# Side-chain changes in a minibinder against an aldolase

The target is an aldolase from Alphaproteobacteria.

Target sequence: MSDIARAIKEREQAFEAQYKLDEEQNFKIRARRDRLFGTWVAEKIGLQGEEAESYAVKAAQLDLEAPGDGNLLAKVVADLDEAGKVITNDELLTALTSALSDAQKSFREEYPEPLDGDHRL

Starting binder sequence: HRRLSRRERRREAIRRWREAEEVIKPSRRIRRELDRAEAEGGSPREIARLRRILEERKPEEDRLLRAI

A model of the two together, with the target as the first chain:
């Protein structure tokens, strides 16, 4: 668990340093990452529709209130085990890394230019 | 025009992200305060108060996180 959290933290910090992200940008990327990762987990468990959405939202809520992926990963491992799914730490890290990458790409596509910063609203 | 409507929808989505962050930031601060109080052996009454505040905030956070 701590190895996964450490590995993902290093990847997040590298992206933050490379693009000089502020706290608002990091929050949005993290929230989207958490929802994408939660959706992946919900699919593995066999949840669909509103149950899958609820799962992903609660996963994001858990992490965003107390950042540091330990709580999120502990929940996910317990839920997968209860569902009888054998998921390795490497698979969890890959899924979380893929969710992070997708969230970062999505964020850059939504903000290809400094719309809010330039408007002086 | 459809282009103007799409631009307006994009700006509204950005506003919703900002709203969700502004609602969750106070909860993050309260969670840090709670964790500190638990780690340092703080007042049980203050710990219970902080936990209750966090629980009361969860429904709105849930609703906003669903919308983004």
């Amino acid at each position: 668990m701590s190895d996964i959290a450490r590995a993902i933290k290093e990847r997040e910090q590298a992206f933050e340093a490379q693009y000089k992200l502020d706290e608002e940008q990091n929050f949005k990327i993290r929230a989207r990452r958490d929802r994408l990762f939660g959706t992946w987990v919900a699919e593995k468990i066999g949840l669909q529709g509103e149950e899958a959405e609820s799962y992903a939202v609660k996963a994001a809520q858990l992490d965003l209130e107390a950042p540091g992926d330990g709580n999120l990963l502990a929940k996910v491992v317990a839920d997968l085990d209860e569902a009888g799914k054998v998921i390795t730490n490497d698979e969890l890290l890959t899924a979380l890394t893929s969710a992070l990458s997708d969230a970062q790409k999505s964020f850059r596509e939504e903000y290809p230019e400094p719309l809010d910063g330039d408007h002086r609203l | 025009h459809r282009r103007l409507s799409r631009r307006e929808r994009r700006r509204e989505a950005i506003r919703r992200w900002r709203e969700a962050e502004e609602v969750i930031k106070p909860s993050r601060r309260i969670r840090r305060e709670l964790d500190r109080a638990e780690a340092e052996g703080g007042s049980p009454r203050e710990i219970a108060r902080l936990r209750r505040i966090l629980e009361e905030r969860k429904p709105e956070e849930d609703r906003l996180l669903r919308a983004i």

None of these binders has been made or assayed; all structures and binding effects are predictions.

## The binder's first helix and C-terminal end

The R10W+W17Q mutant is predicted to engage the target less strongly than the starting design, which is the first incumbent. Both changes lie in helix 1, which gains a tryptophan at one site and loses one at another. Neither design docks reliably, so contacts cannot explain the difference.

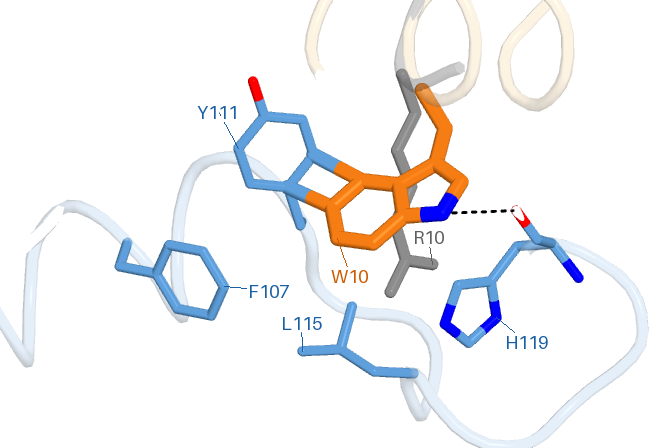
R10W near target Y111 and L115, with the earlier binder superposed, the old side chain in gray, the new one in orange and target residues in blue. Dashes in these pictures mark polar contacts in a single prediction; the text follows the consensus of the predictions, so the two can differ.

The R10T+R28W mutant is dropped, with worse predicted binding than the incumbent. Helix 1 gives up two positive charges for a small polar group and a large aromatic one, and the binder's placement remains uncertain.

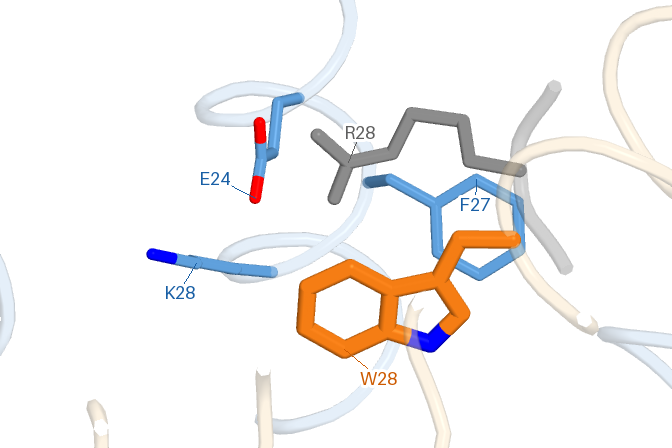
R28W near target E24, F27 and K28, with the earlier binder superposed.

With R28T+R31N+R66F applied, binding is expected to be reduced. Two arginines in helix 1 become neutral polar residues and one in helix 2 becomes aromatic. No dependable binding geometry emerges to show which change matters.

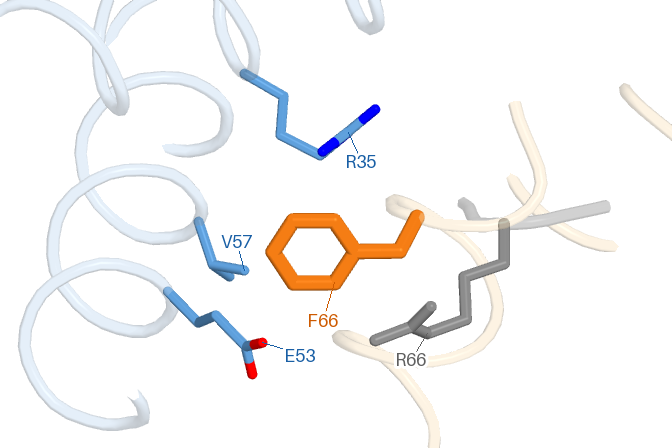
R66F near target R35, E53 and V57, with the earlier binder superposed.

The I14E+R31Y+L65E mutant is computed to engage the target less strongly than the incumbent. Each helix trades a hydrophobic residue for glutamate, which may remove useful packing surface, but the complex is too uncertain to confirm this or to separate the effect of R31Y.

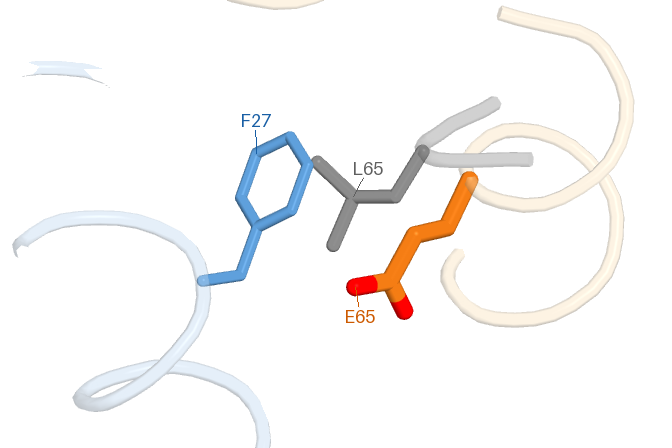
L65E near target F27, with the earlier binder superposed.

The I68M mutant brings neither gain nor loss in predicted binding and is set aside. The binder's last residue stays hydrophobic while becoming more flexible, and the binder still lacks a well-defined position on the target.

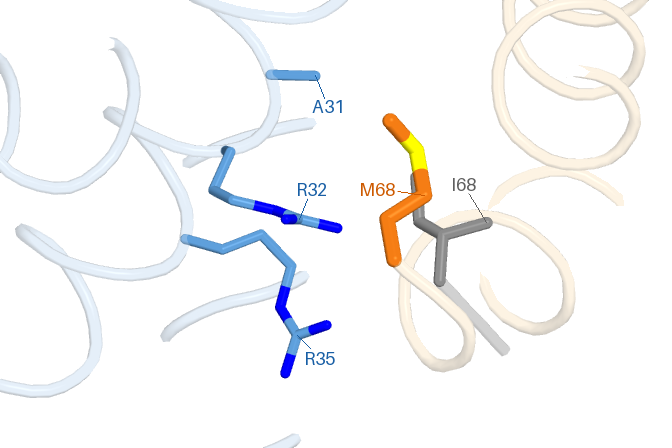
I68M near target A31, R32 and R35.

With I14W applied, predicted binding is roughly maintained. The new tryptophan in helix 1 rests against target E24, but this contact apparently adds too little to matter. The starting design remains the incumbent.

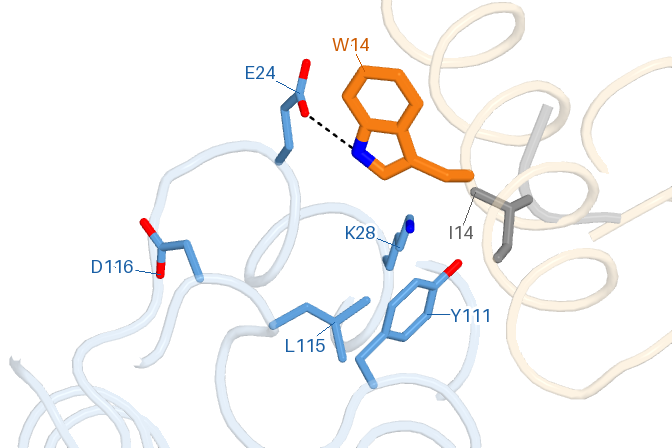
I14W near target E24, K28 and Y111.

The R10V+R18E+L65F mutant is predicted to bind less strongly than the incumbent. Helix 1 loses one positive charge and has another reversed, while helix 2 takes a bulkier hydrophobic residue. There are no trustworthy contacts from which to infer a cause.

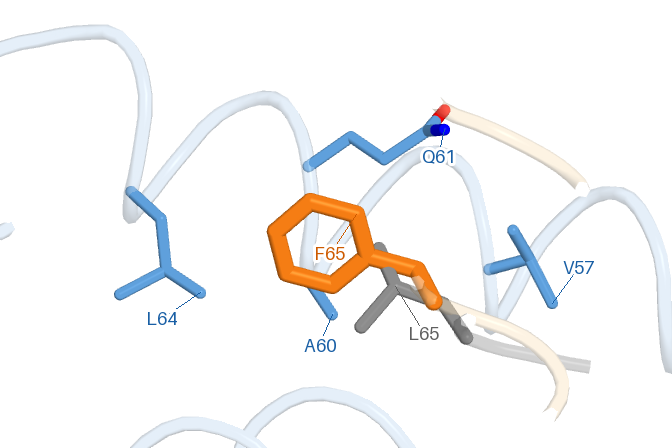
L65F near target V57, A60, Q61 and L64.

## The middle of helix 1

The E21L mutant is kept, with far better predicted binding, and becomes the incumbent. The binder now adopts a defined position, with its L21 packed against target E23, E24 and F27. A glutamate here would face two acidic side chains and an aromatic ring. Leucine probably both removes that repulsion and supplies a nonpolar surface for the ring and the aliphatic parts of the target's glutamates.

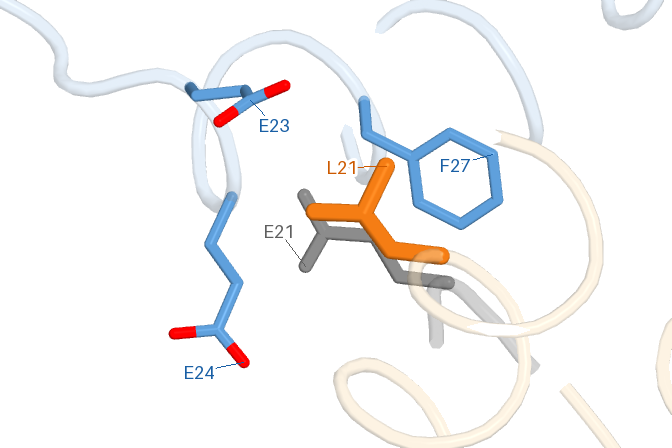
E21L near target E23, E24 and F27.

## Helix 2 opposite target Q61 and E65

With E61G+I68L applied, binding is expected to fall below that of the new incumbent. Binder E61 hydrogen-bonds to target Q61 and packs against Q61 and E65, whereas glycine only grazes Q61. The backbone hydrogen bond from binder residue 68 to target R35 also disappears. A new backbone bond from binder D62 to target Q61 seems not to compensate, and glycine may also loosen the helix.

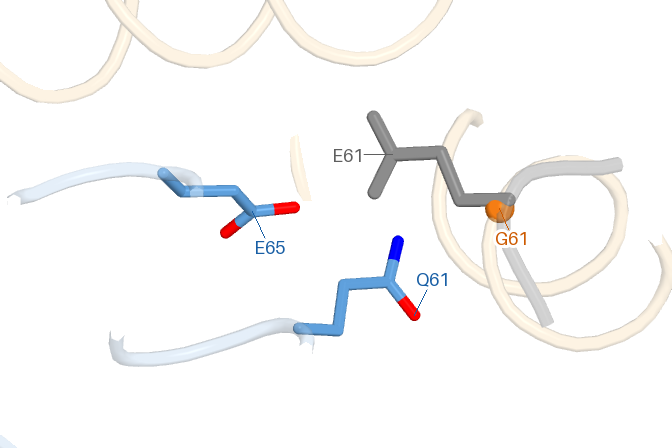
E61G near target Q61 and E65.

The K58V+E61H mutant is predicted to engage the target far less strongly than the incumbent. Binder K58 forms a salt bridge with target E65 and, like E61, hydrogen-bonds to target Q61. With both replaced, the binder no longer docks reliably. Disruption of this polar cluster is a plausible cause, although neither change is isolated.

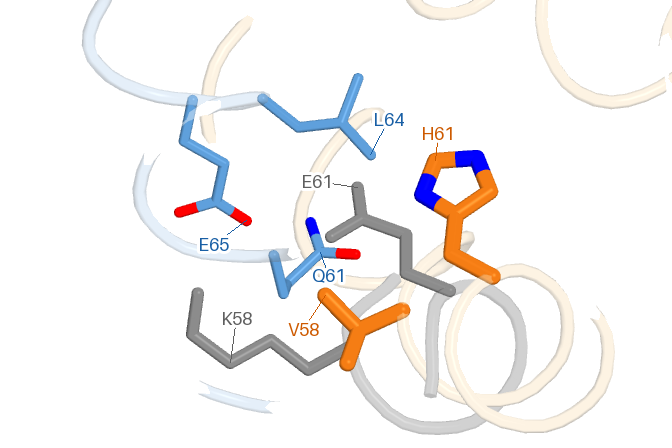
K58V+E61H near target Q61, L64 and E65.

The L54Y+E61S mutant is dropped, as its computed binding is far worse. The defined binding geometry is again lost. Serine may be too short to preserve the bond from binder E61 to target Q61. Binder L54 has no consistent target contact, but a tyrosine there could disturb the binder's own packing.

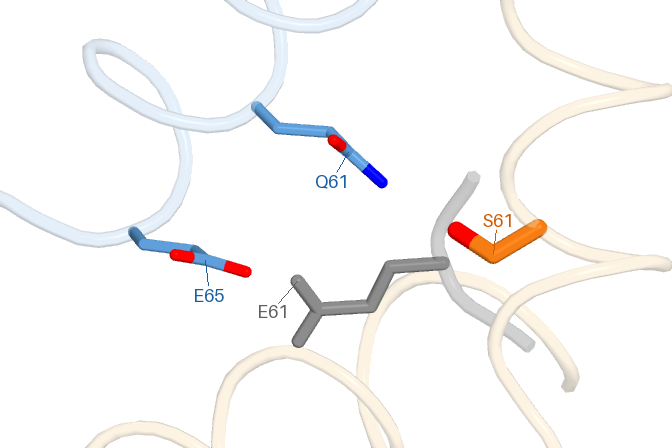
E61S near target Q61 and E65.

## Contacts around target K28 and Q61

With W17L+K58H+D62I applied, predicted binding is enhanced, and all three changes are carried forward. In helix 1, W17 lies against target F27, K28, A31 and R32, while the smaller leucine contacts E24, F27 and K28. In helix 2, H58 replaces lysine's salt bridge with a hydrogen bond to target E65 and still bonds to Q61. Binder I62 packs against target Q61 as well as V57, a nonpolar neighbor that should suit isoleucine better than aspartate.

Elsewhere, binder R28 gains contact with target P67, and binder R66 gains hydrogen bonds to target R35 and S54. Binder E61 stops packing against target E65, and binder I68 loses its backbone bond to R35. The improvement cannot be assigned to any one change.

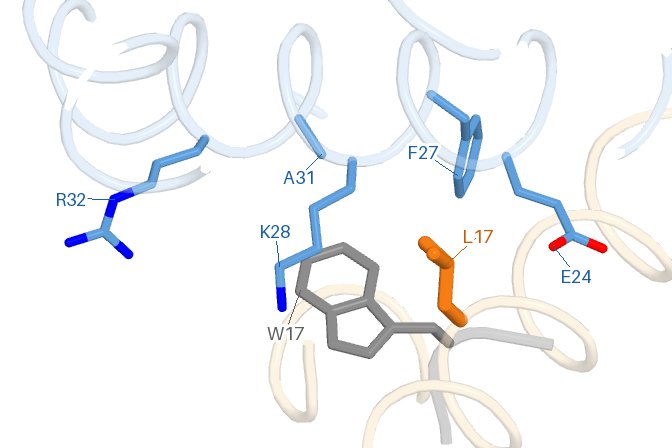
W17L near target E24, F27, K28, A31 and R32.

The R16I+L17N mutant is predicted to engage the target more strongly than the incumbent and replaces it. Binder N17 gives up leucine's packing against target E24 and F27, keeps the K28 contact, and hydrogen-bonds to the E24 backbone. The bond between binder R66 and target S54 is lost. Because binder residue 16 makes no lasting target contact in either form, the new backbone bond is the likelier explanation, though an indirect contribution from I16 remains possible.

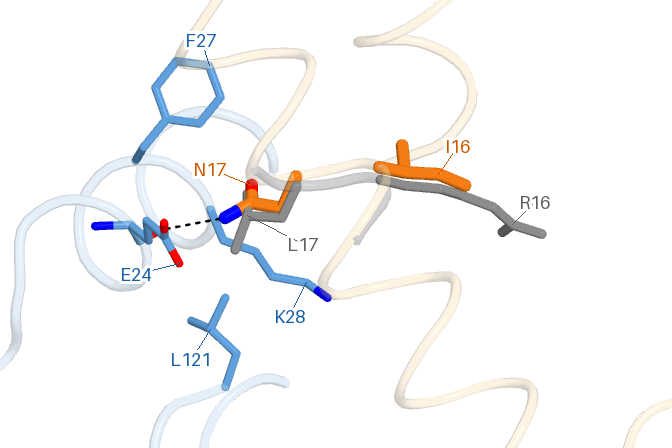
R16I+L17N with target E24, F27, K28 and L121.

The E61K mutant is dropped, with worse predicted binding. Binder E61 sits close to the like-charged target E65, and lysine turns that pairing into a salt bridge. However, its hydrogen bond to target Q61 is lost, binder H58 and I62 stop packing against Q61, and H58 loses its bond to E65. The network around target Q61 appears to be worth more than the added charge pair.

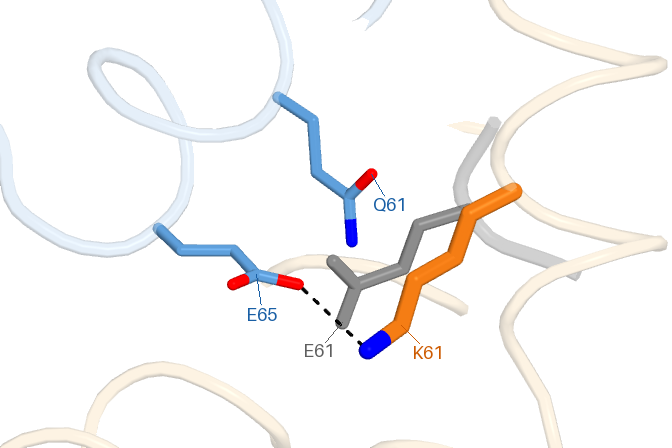
E61K near target Q61 and E65.

## The N-terminal half of helix 1 and the end of helix 2

With R10H+A13N applied, binding is expected to stay about the same, and the incumbent is retained. Binder R10 packs against target Y111 and bonds to the L121 backbone; histidine keeps Y111 and instead contacts E110, bonding to its backbone. Binder N13 hydrogen-bonds to target K28 and R32, where alanine scarcely reaches K28. The salt bridge from binder R31 to target E65 is lost, so gains and losses may cancel.

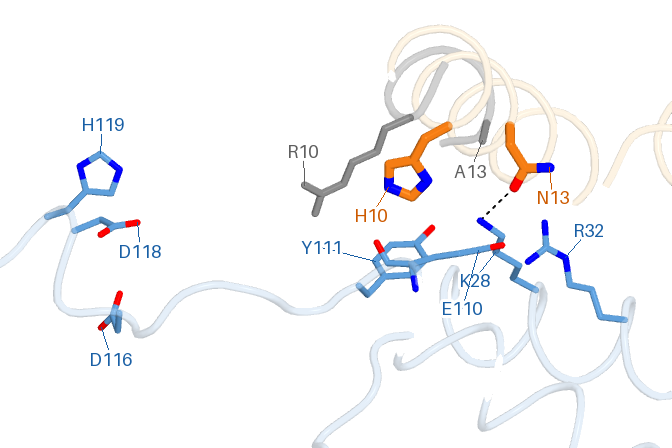
R10H+A13N near target K28, R32, E110 and Y111.

The R66Y mutant is computed to engage the target far less strongly than the incumbent. Binder R66 forms salt bridges with target E50 and E53, lies against V57, and bonds through its backbone to R35. With tyrosine, the binder has no reliable placement. This single change suggests that the acidic patch needs a positive partner, which a neutral ring cannot provide.

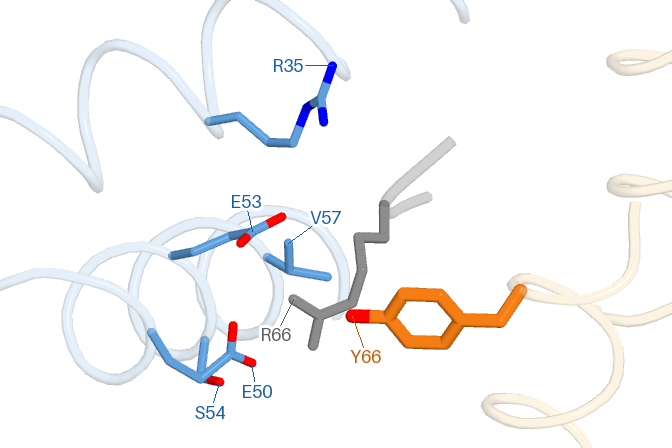
R66Y near target R35, E50, E53 and V57, with the mutant superposed on the earlier complex.

The N17Q mutant is dropped, as its predicted binding is worse. Glutamine still packs against target K28 but loses the hydrogen bond to the E24 backbone, and binder L65 loses contact with target F27. The side chains differ by one methylene group, so the position of the amide seems to matter more than polarity alone.

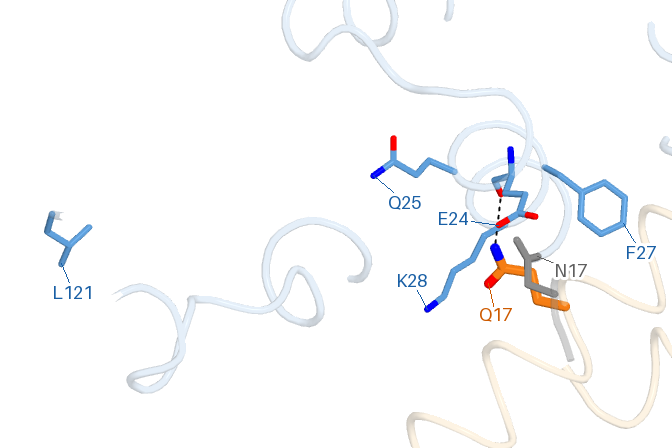
N17Q near target E24, F27 and K28.

With L54R+L65Q+I68E applied, predicted binding is greatly reduced, and the changes are discarded. In the incumbent, L65 packs against target F27, A60, Q61 and L64, while I68 contacts F27 and bonds through its backbone to R32 and R35. Binder L54 only brushes target E65. The mutant does not dock reliably, plausibly because polar groups replace two hydrophobic partners of target F27, although the three effects cannot be separated.

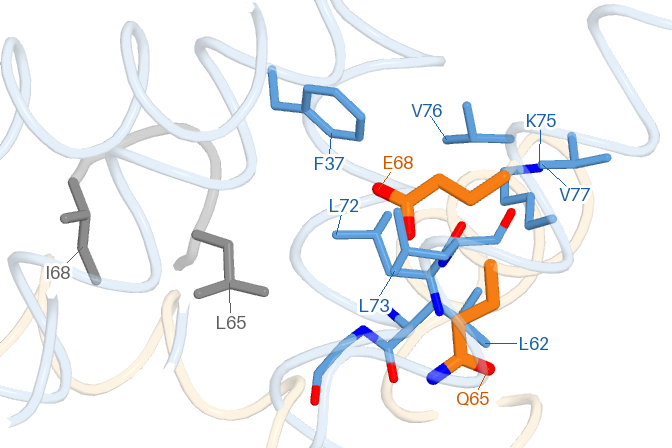
L65Q+I68E with target F37, L62, D63 and L72, with the mutant superposed on the earlier complex.

## The interface as a whole

The best design carries R16I+W17N+E21L+K58H+D62I relative to the start. It is predicted to bind far better, through a confidently modelled interface.

Final binder sequence: HRRLSRRERRREAIRINREALEVIKPSRRIRRELDRAEAEGGSPREIARLRRILEERHPEEIRLLRAI

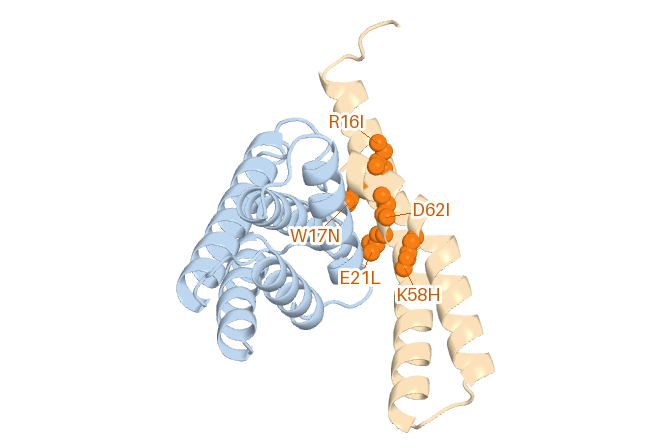
The final complex, with the target in pale blue, the binder in pale orange and side chains that differ from the start as orange spheres.

The predictions favor a hydrophobic center around target F27, formed by binder A20, L21, I24, L65 and I68. Leucine in place of glutamate at position 21 has the clearest support. Nearby, position 17 favors asparagine, whose short amide meets the target E24 backbone. Binder R10 and I14 extend the interface to target Y111 and L121.

Around this center, the models favor basic binder residues opposite the target's glutamates: R18 with E24, K25 with E23, R31 with E65, and especially R66 with E50 and E53. Target Q61 is best served by hydrogen bonds from binder H58 and E61, together with nonpolar packing from I62.

The predictions disfavor an acid at binder position 21, a longer amide at 17 and tyrosine at 66. Evidence from combined changes also argues against polar residues at 65 and 68. Every mutant that replaces binder E61 has weaker predicted binding, even the one that gains a salt bridge, so preserving the network around target Q61 is favored over relieving that like-charge pairing.